The starting design was an 85-residue minibinder that laid its first two helices against the target, O-acetyl-ADP-ribose deacetylase.

Target sequence: MSRVTAVRGDITRQQVDAVVNAANRGMRGGGGVDGAIHRAGGPEVLADCIARFPHGLTTGDAGWTTAGDLPARWVIHVVGPNHAAGERDRALLISCYRRALDVADELGATTVAFPLISAGIYGWPLDDAVDAAVTTLAETPSSVTEARIVAFDEAMFTRVERRLAAS

Starting binder sequence: HREIFARLMRLSFKFKDDPEIIKALDRAMDMLDLYYAAGEESRERKRREAIRASKENRRVTRERASGPDADALISALEETIEILS

In silico complex, binder last:
Amino acid sequence: MSRVTAVRGDITRQQVDAVVNAANRGMRGGGGVDGAIHRAGGPEVLADCIARFPHGLTTGDAGWTTAGDLPARWVIHVVGPNHAAGERDRALLISCYRRALDVADELGATTVAFPLISAGIYGWPLDDAVDAAVTTLAETPSSVTEARIVAFDEAMFTRVERRLAAS
Amino acid sequence: HREIFARLMRLSFKFKDDPEIIKALDRAMDMLDLYYAAGEESRERKRREAIRASKENRRVTRERASGPDADALISALEETIEILS
């Protein structure tokens, strides 16, 4: 079982075994967290995405790459459901967290940093995105010892902290 | 469509120290992401938003960069509009 923690900060600066990226199906970079992770990791991360995922990833799935220049060993890429585009099956959001933990276990990663998957431009309602993250990370059997939720802004951070306290 | 994302991302590496160009590139990639996920009605809305963003991106690019890197950036942003049109 993983200890679920929260920090307010920059996910690209977290010193962890693996950092989780909110990718899109194409696996070639994007805006937001995806762009930040690729810029901080350098071109090796994009090159590895191309080599390992020539056809991308499907919604709800996870895969891994080198972390390049990030202070991590791996990037674990997940593709969250696009709530704004009608992908509203909560099971897909839960699958992102579960499969990320499965990938982390296979890699031997014991500390993993997570964004709030689908909470950006994909428009998942924020309180439910927080609940899905906290609940799934706490309840999924894994060798990961710390699952660190990294909130980009104060509003997200406050919500994650409140949800953790209610556990 | 993966090729346009890779092009925009590679430009993001080149301009990583210019926050305004990064904002423009991130916006372009966000619009493409939502476009490829969307149905027909949503694609039309994203197309209009992308055209507005690309006009701003061209202006920002002209002000901040010159030479082959600026030409590559402008070309990629114009291809983004073409895809969305």

On binder helix 1, R2, F5 and A6 gathered around target R28, while M9 and F13 covered a patch around target H38 and L46. Binder S12, I22 and D26 surrounded target R39. Along helix 2, binder M29 rested on a glycine-rich target loop, and D30, D33 and L34 met target I121 or Y122.

All structures and outcomes here were computed rather than measured, with each effect judged by comparing predicted interfaces. Each variant carried three swaps in the binder and was compared with the template, the best design up to that point.

## Variant 1

In the S12T, D26E, L34E variant, predicted recognition of the target was poorer than in the template. Binder E26 kept the salt bridge to target R39, but T12 lacked serine's hydrogen bond to it. E34 gave up leucine's hold on target I121, a nonpolar surface ill suited to a carboxylate. Either loss could have mattered.

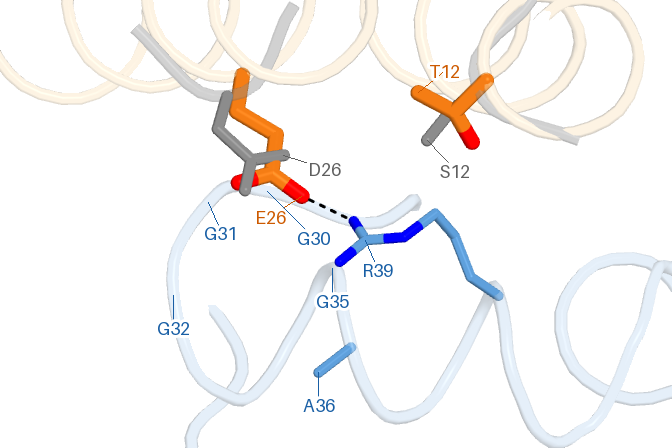
D26E and S12T near target G31 and R39, with old side chains gray, new ones orange and target residues blue. These views use one predicted model apiece and draw its polar contacts as dashes; the text goes by what most predictions agree on, which may be fewer bonds.

## Variant 2

Here M9Q, I22N and M29V lowered modelled binding. Binder Q9 lost target G35, while N22 still met target R39 and V29 still met G30. Polar amides had replaced two hydrophobic side chains, which probably made burial less rewarding.

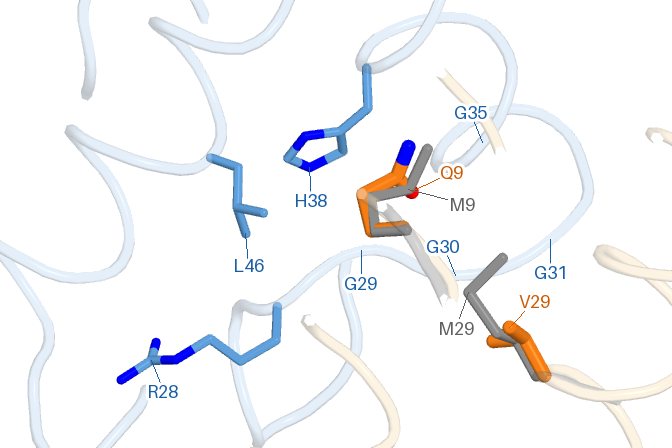
M9Q and M29V beside target G30, G35, H38 and L46.

## Variant 3

The R2M, A6H, M9H variant's predicted affinity decreased sharply. The binder could not be placed reliably, so no contacts could explain the result. Rigid, polar histidines may have fitted badly where a small alanine and a flexible methionine had been.

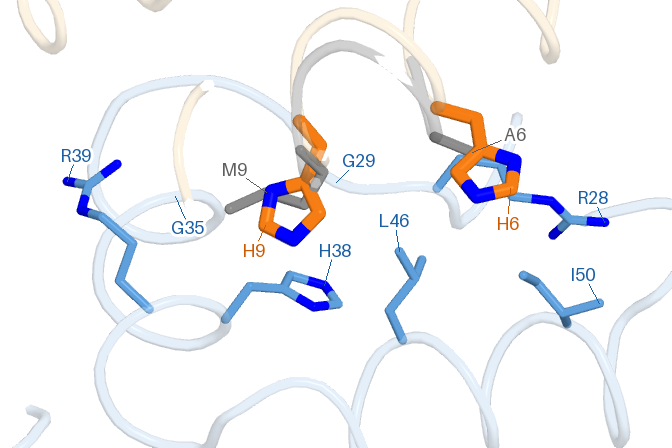
M9H and A6H with target R28, H38 and L46.

## Variant 4

According to the structural model, F13T, D30W and D33L decreased binding. The short binder T13 only grazed the target patch from H38 to P43 that phenylalanine had covered. W30 reached target Y122 as well as I121, but L33 could not make aspartate's hydrogen bond to Y122. The added bulk apparently did not repay these losses.

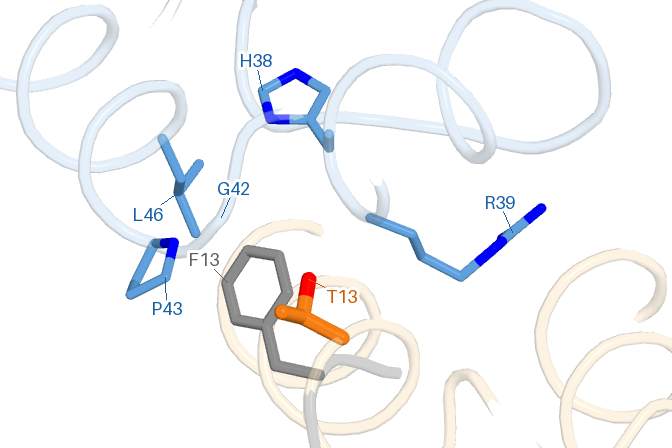
F13T facing target H38, R39, G42 and P43.

## Variant 5

With A6L, F13L and L34I, predicted recognition was about equal to that of the template, which was retained. Binder L6 extended beyond target R28 to L46 and I50, and I34 stayed on target I121. L13 held target R39 and P43 but lost H38, G42 and L46. Hydrophobic gains and losses may have cancelled.

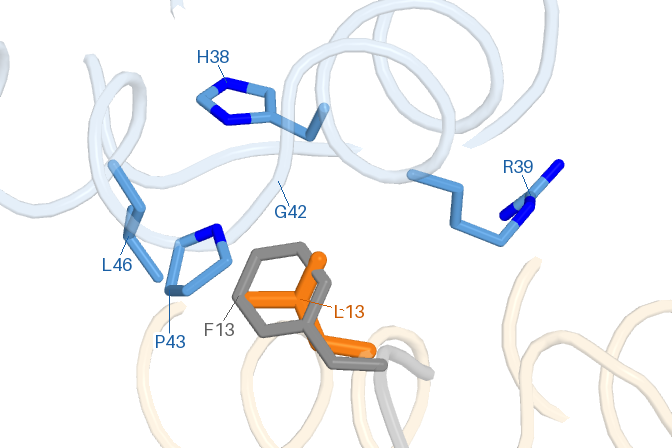
F13L beside target H38, R39, P43 and L46.

## Variant 6

Here R10K, M29S and D33I lowered computed binding. Binder K10 settled against target L46, and S29 still touched target G30, though with far less side chain. I33 added target I121 but forfeited the hydrogen bond to Y122. As with D33L, nonpolar contact seemed a poor substitute for that bond.

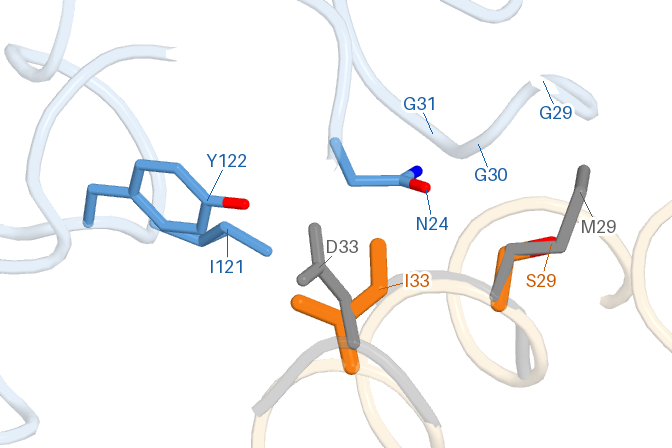
D33I and M29S near target N24, G30, I121 and Y122.

## Variant 7

The M9Y, K16R, D30S variant's modelled affinity fell steeply. Binder Y9 kept target H38 and L46 but lost G29 and G35, and neighbouring binder F13 came away from target H38 and R39. Binder R16 and S30 made much the same contacts as their predecessors. The tyrosine ring was plausibly too wide for methionine's slot.

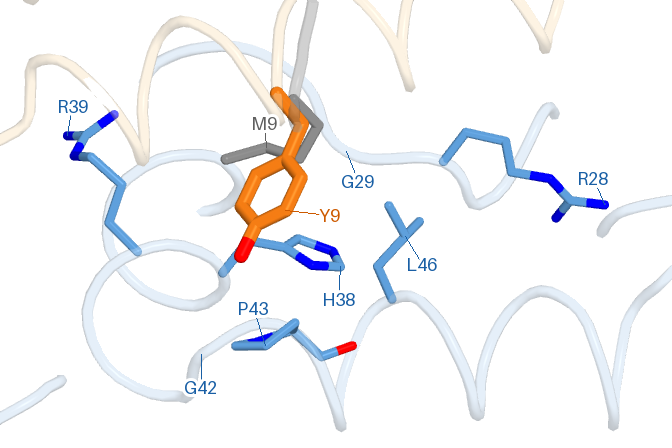
M9Y among target G29, H38, R39 and L46.

## Variant 8

According to the structural model, A6I, S12P and Y36L decreased binding. Binder I6 gained target I50, while L36 lost a faint contact with target R25. P12 had no hydroxyl to bond with target R39, and binder M9 slipped from target G35 and L46. Proline disrupts helical hydrogen bonding, so it may have distorted helix 1.

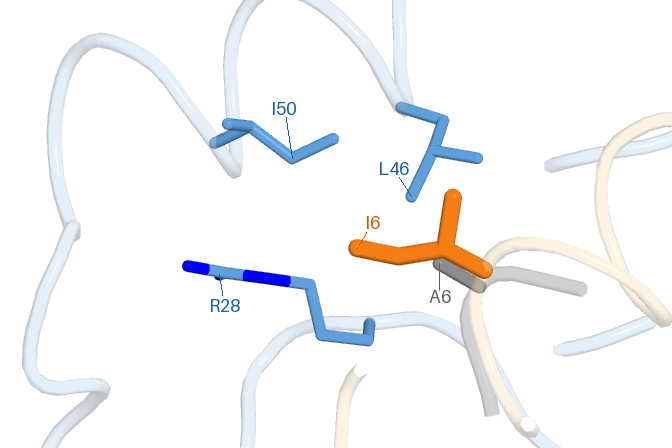
A6I with target R28, L46 and I50.

## Variant 9

In the R2M, F13Y, M29F variant, predicted recognition improved over the template. Binder M2 still lay against target G26, R28 and H55. It gave up a hydrogen bond to the backbone of target P54, but removed a positive charge from beside R28, probably easing repulsion.

Binder Y13 held target R39, G42 and P43, though not H38 or L46. F29 spread from target G30 onto G31, where the lack of side chains lets a flat ring approach the backbone. No swap could be credited alone, and all three entered the template.

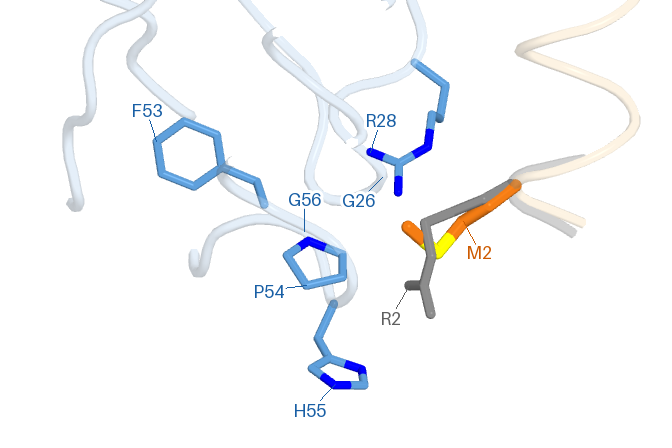
R2M beside target G26, R28, P54 and H55.

## Variant 10

Here R10Y, A37Q and E44A lowered predicted binding. Binder Y10 touched target P43, whereas arginine had lain against target L46. Q37 formed hydrogen bonds to target R25 and Y122, well beyond alanine's light contact with N82 and A85. Binder position 44, on helix 3, stayed clear of the target. The contacts did not readily explain the decline.

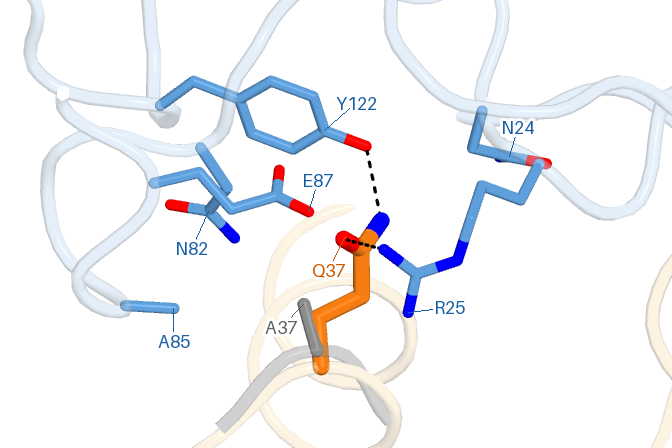
A37Q near target R25, N82 and Y122.

## Variant 11

The R10V, I22W, F29Y variant's computed affinity decreased. Binder V10 scarcely reached target L46, and W22 met target R39 just as isoleucine had. Y29 shifted from target G30 and G31 to G29 and G30, while binder M9 lost target G35. The added hydroxyl may have unsettled the fit along the glycine loop.

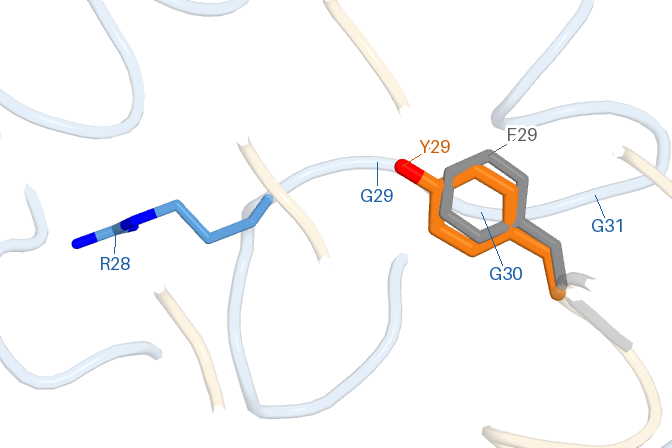
F29Y along target G29, G30 and G31.

## Variant 12

According to the structural model, E20R, D30N and A37E decreased binding. Binder position 20 stayed off the interface, and N30 remained on target I121. E37 made a salt bridge with target R25 but also approached the negatively charged target E87. That repulsion may have offset both the bridge and new hydrogen bonds from binder Y13.

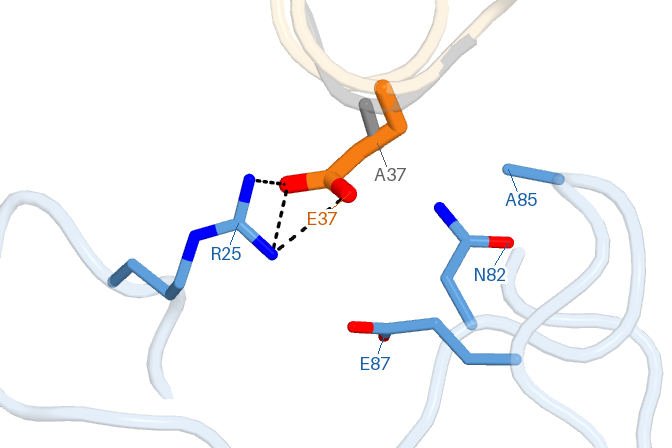
A37E with target R25, N82, A85 and E87.

## Variant 13

In the L34F, Y36Q, A38L variant, predicted recognition was poorer than in the template. Binder F34 left target I121 for A84 and A85, L38 also reached target A85, and Q36 brushed target R25. Further back, binder D26 lost its salt bridge to target R39. The extra bulk may have nudged helix 2 out of position.

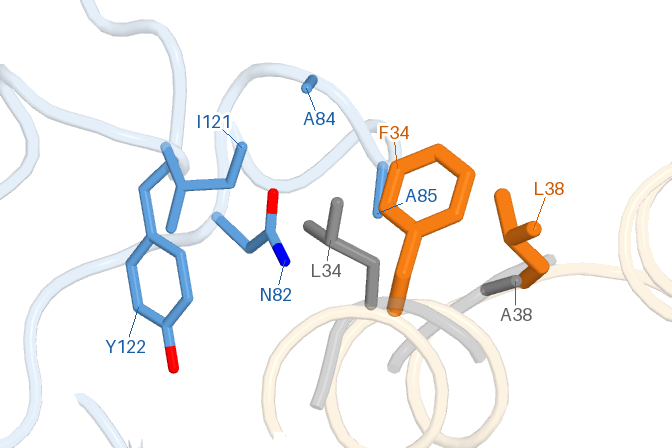
L34F and A38L near target A84, A85 and I121.

## Variant 14

Here A37Q, K46L and P68E raised modelled binding. Binder Q37 nestled against target N82 and Y122 and hydrogen-bonded to both. Its neutral amide can donate and accept hydrogen bonds without repelling target E87.

Binder L46 and E68, on helices 3 and 4, made no lasting contact with the target but might have influenced the fold. A37Q had also appeared in the weaker variant 10, bonding to target R25 rather than N82, so its value was uncertain and perhaps depended on the accompanying swaps. All three were carried forward.

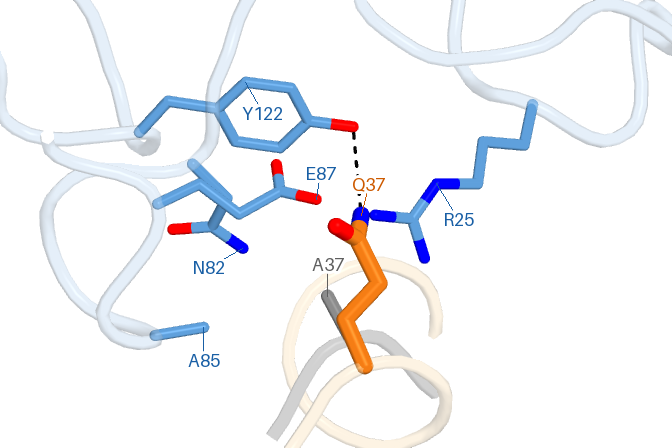
A37Q beside target R25, N82, E87 and Y122.

## Variant 15

The A6N, D26E, D33N variant's predicted affinity decreased. Binder N6 hydrogen-bonded to target R28, and E26 kept its salt bridge while adding a bond to the backbone of target G32. However, N33 abandoned target N24 and Y122 for the backbone of G29, and binder S12 lost target R39. The new bonds were apparently worth less than the old.

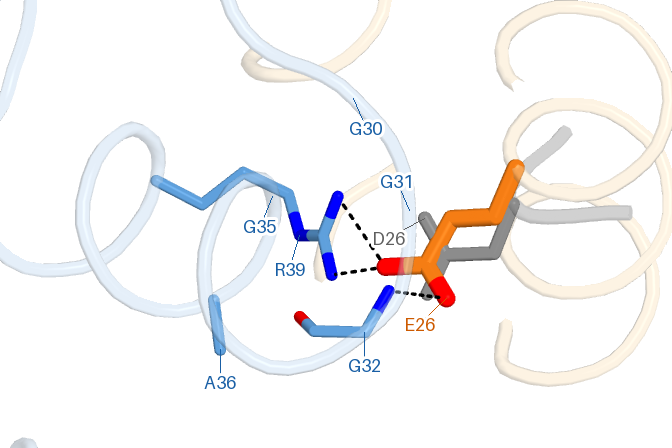
D26E with target G31, G32 and R39.

## Variant 16

According to the structural model, D26N, D33R and Q37N greatly decreased binding. Binder N26 reduced the salt bridge with target R39 to a hydrogen bond. R33 paired with target D34 but no longer bonded to Y122. N37, a methylene shorter than glutamine, lost its bonds to target N82 and Y122. Several polar anchors had weakened at once, which probably explained the size of the drop.

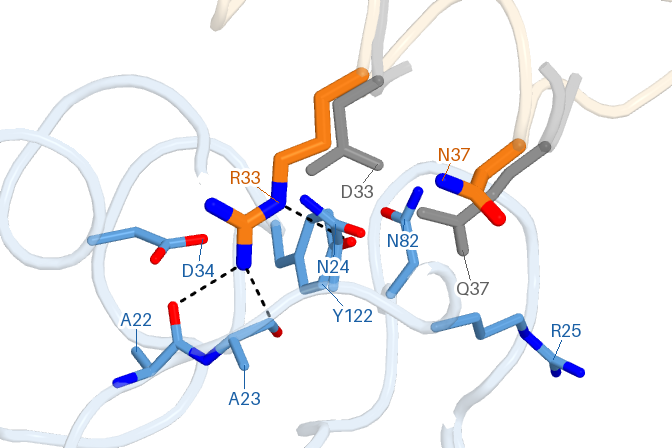
D33R and Q37N near target N24, D34, N82 and Y122.

## The resulting design

Variant 14 was the best overall, carrying R2M, F13Y, M29F, A37Q, K46L and P68E. Its interface was modelled with confidence, and its predicted binding was far better than that of the starting design.

Final binder sequence: HMEIFARLMRLSYKFKDDPEIIKALDRAFDMLDLYYQAGEESRERLRREAIRASKENRRVTRERASGEDADALISALEETIEILS

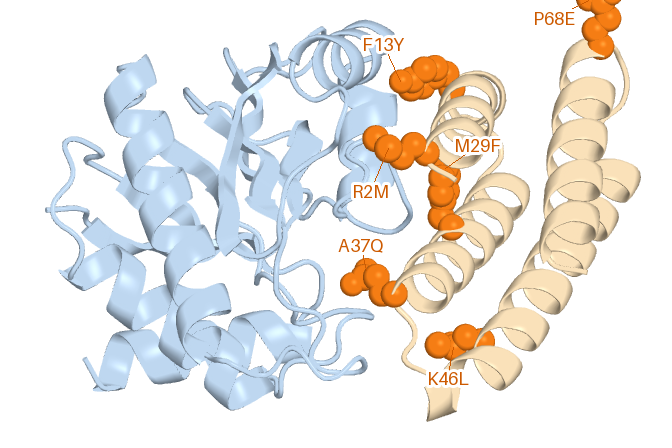
The whole final complex, with the target pale blue, the binder pale orange and side chains that differ from the start as orange spheres.

Because swaps came in groups, the preferences at single positions remained inferences. For covering the target's surface, the predictions favored an uncharged methionine at binder position 2 beside target R28, and a flexible methionine at 9 between target G29, G35, H38 and L46. They also favored a large hydrophobic or aromatic residue at 13 over target P43, phenylalanine at 29 on the glycine loop, and leucine or isoleucine at 34 against target I121.

The favored polar anchors were binder S12 and D26 on target R39, binder D33 on target Y122 and, more tentatively, binder Q37 bridging target N82 and Y122. Every variant that replaced binder M9, S12, D26, D30 or D33 fared worse. The predictions also argued against proline within helix 1, extra bulk at the end of helix 2, an acid near target E87, and trading these anchors for new contacts elsewhere.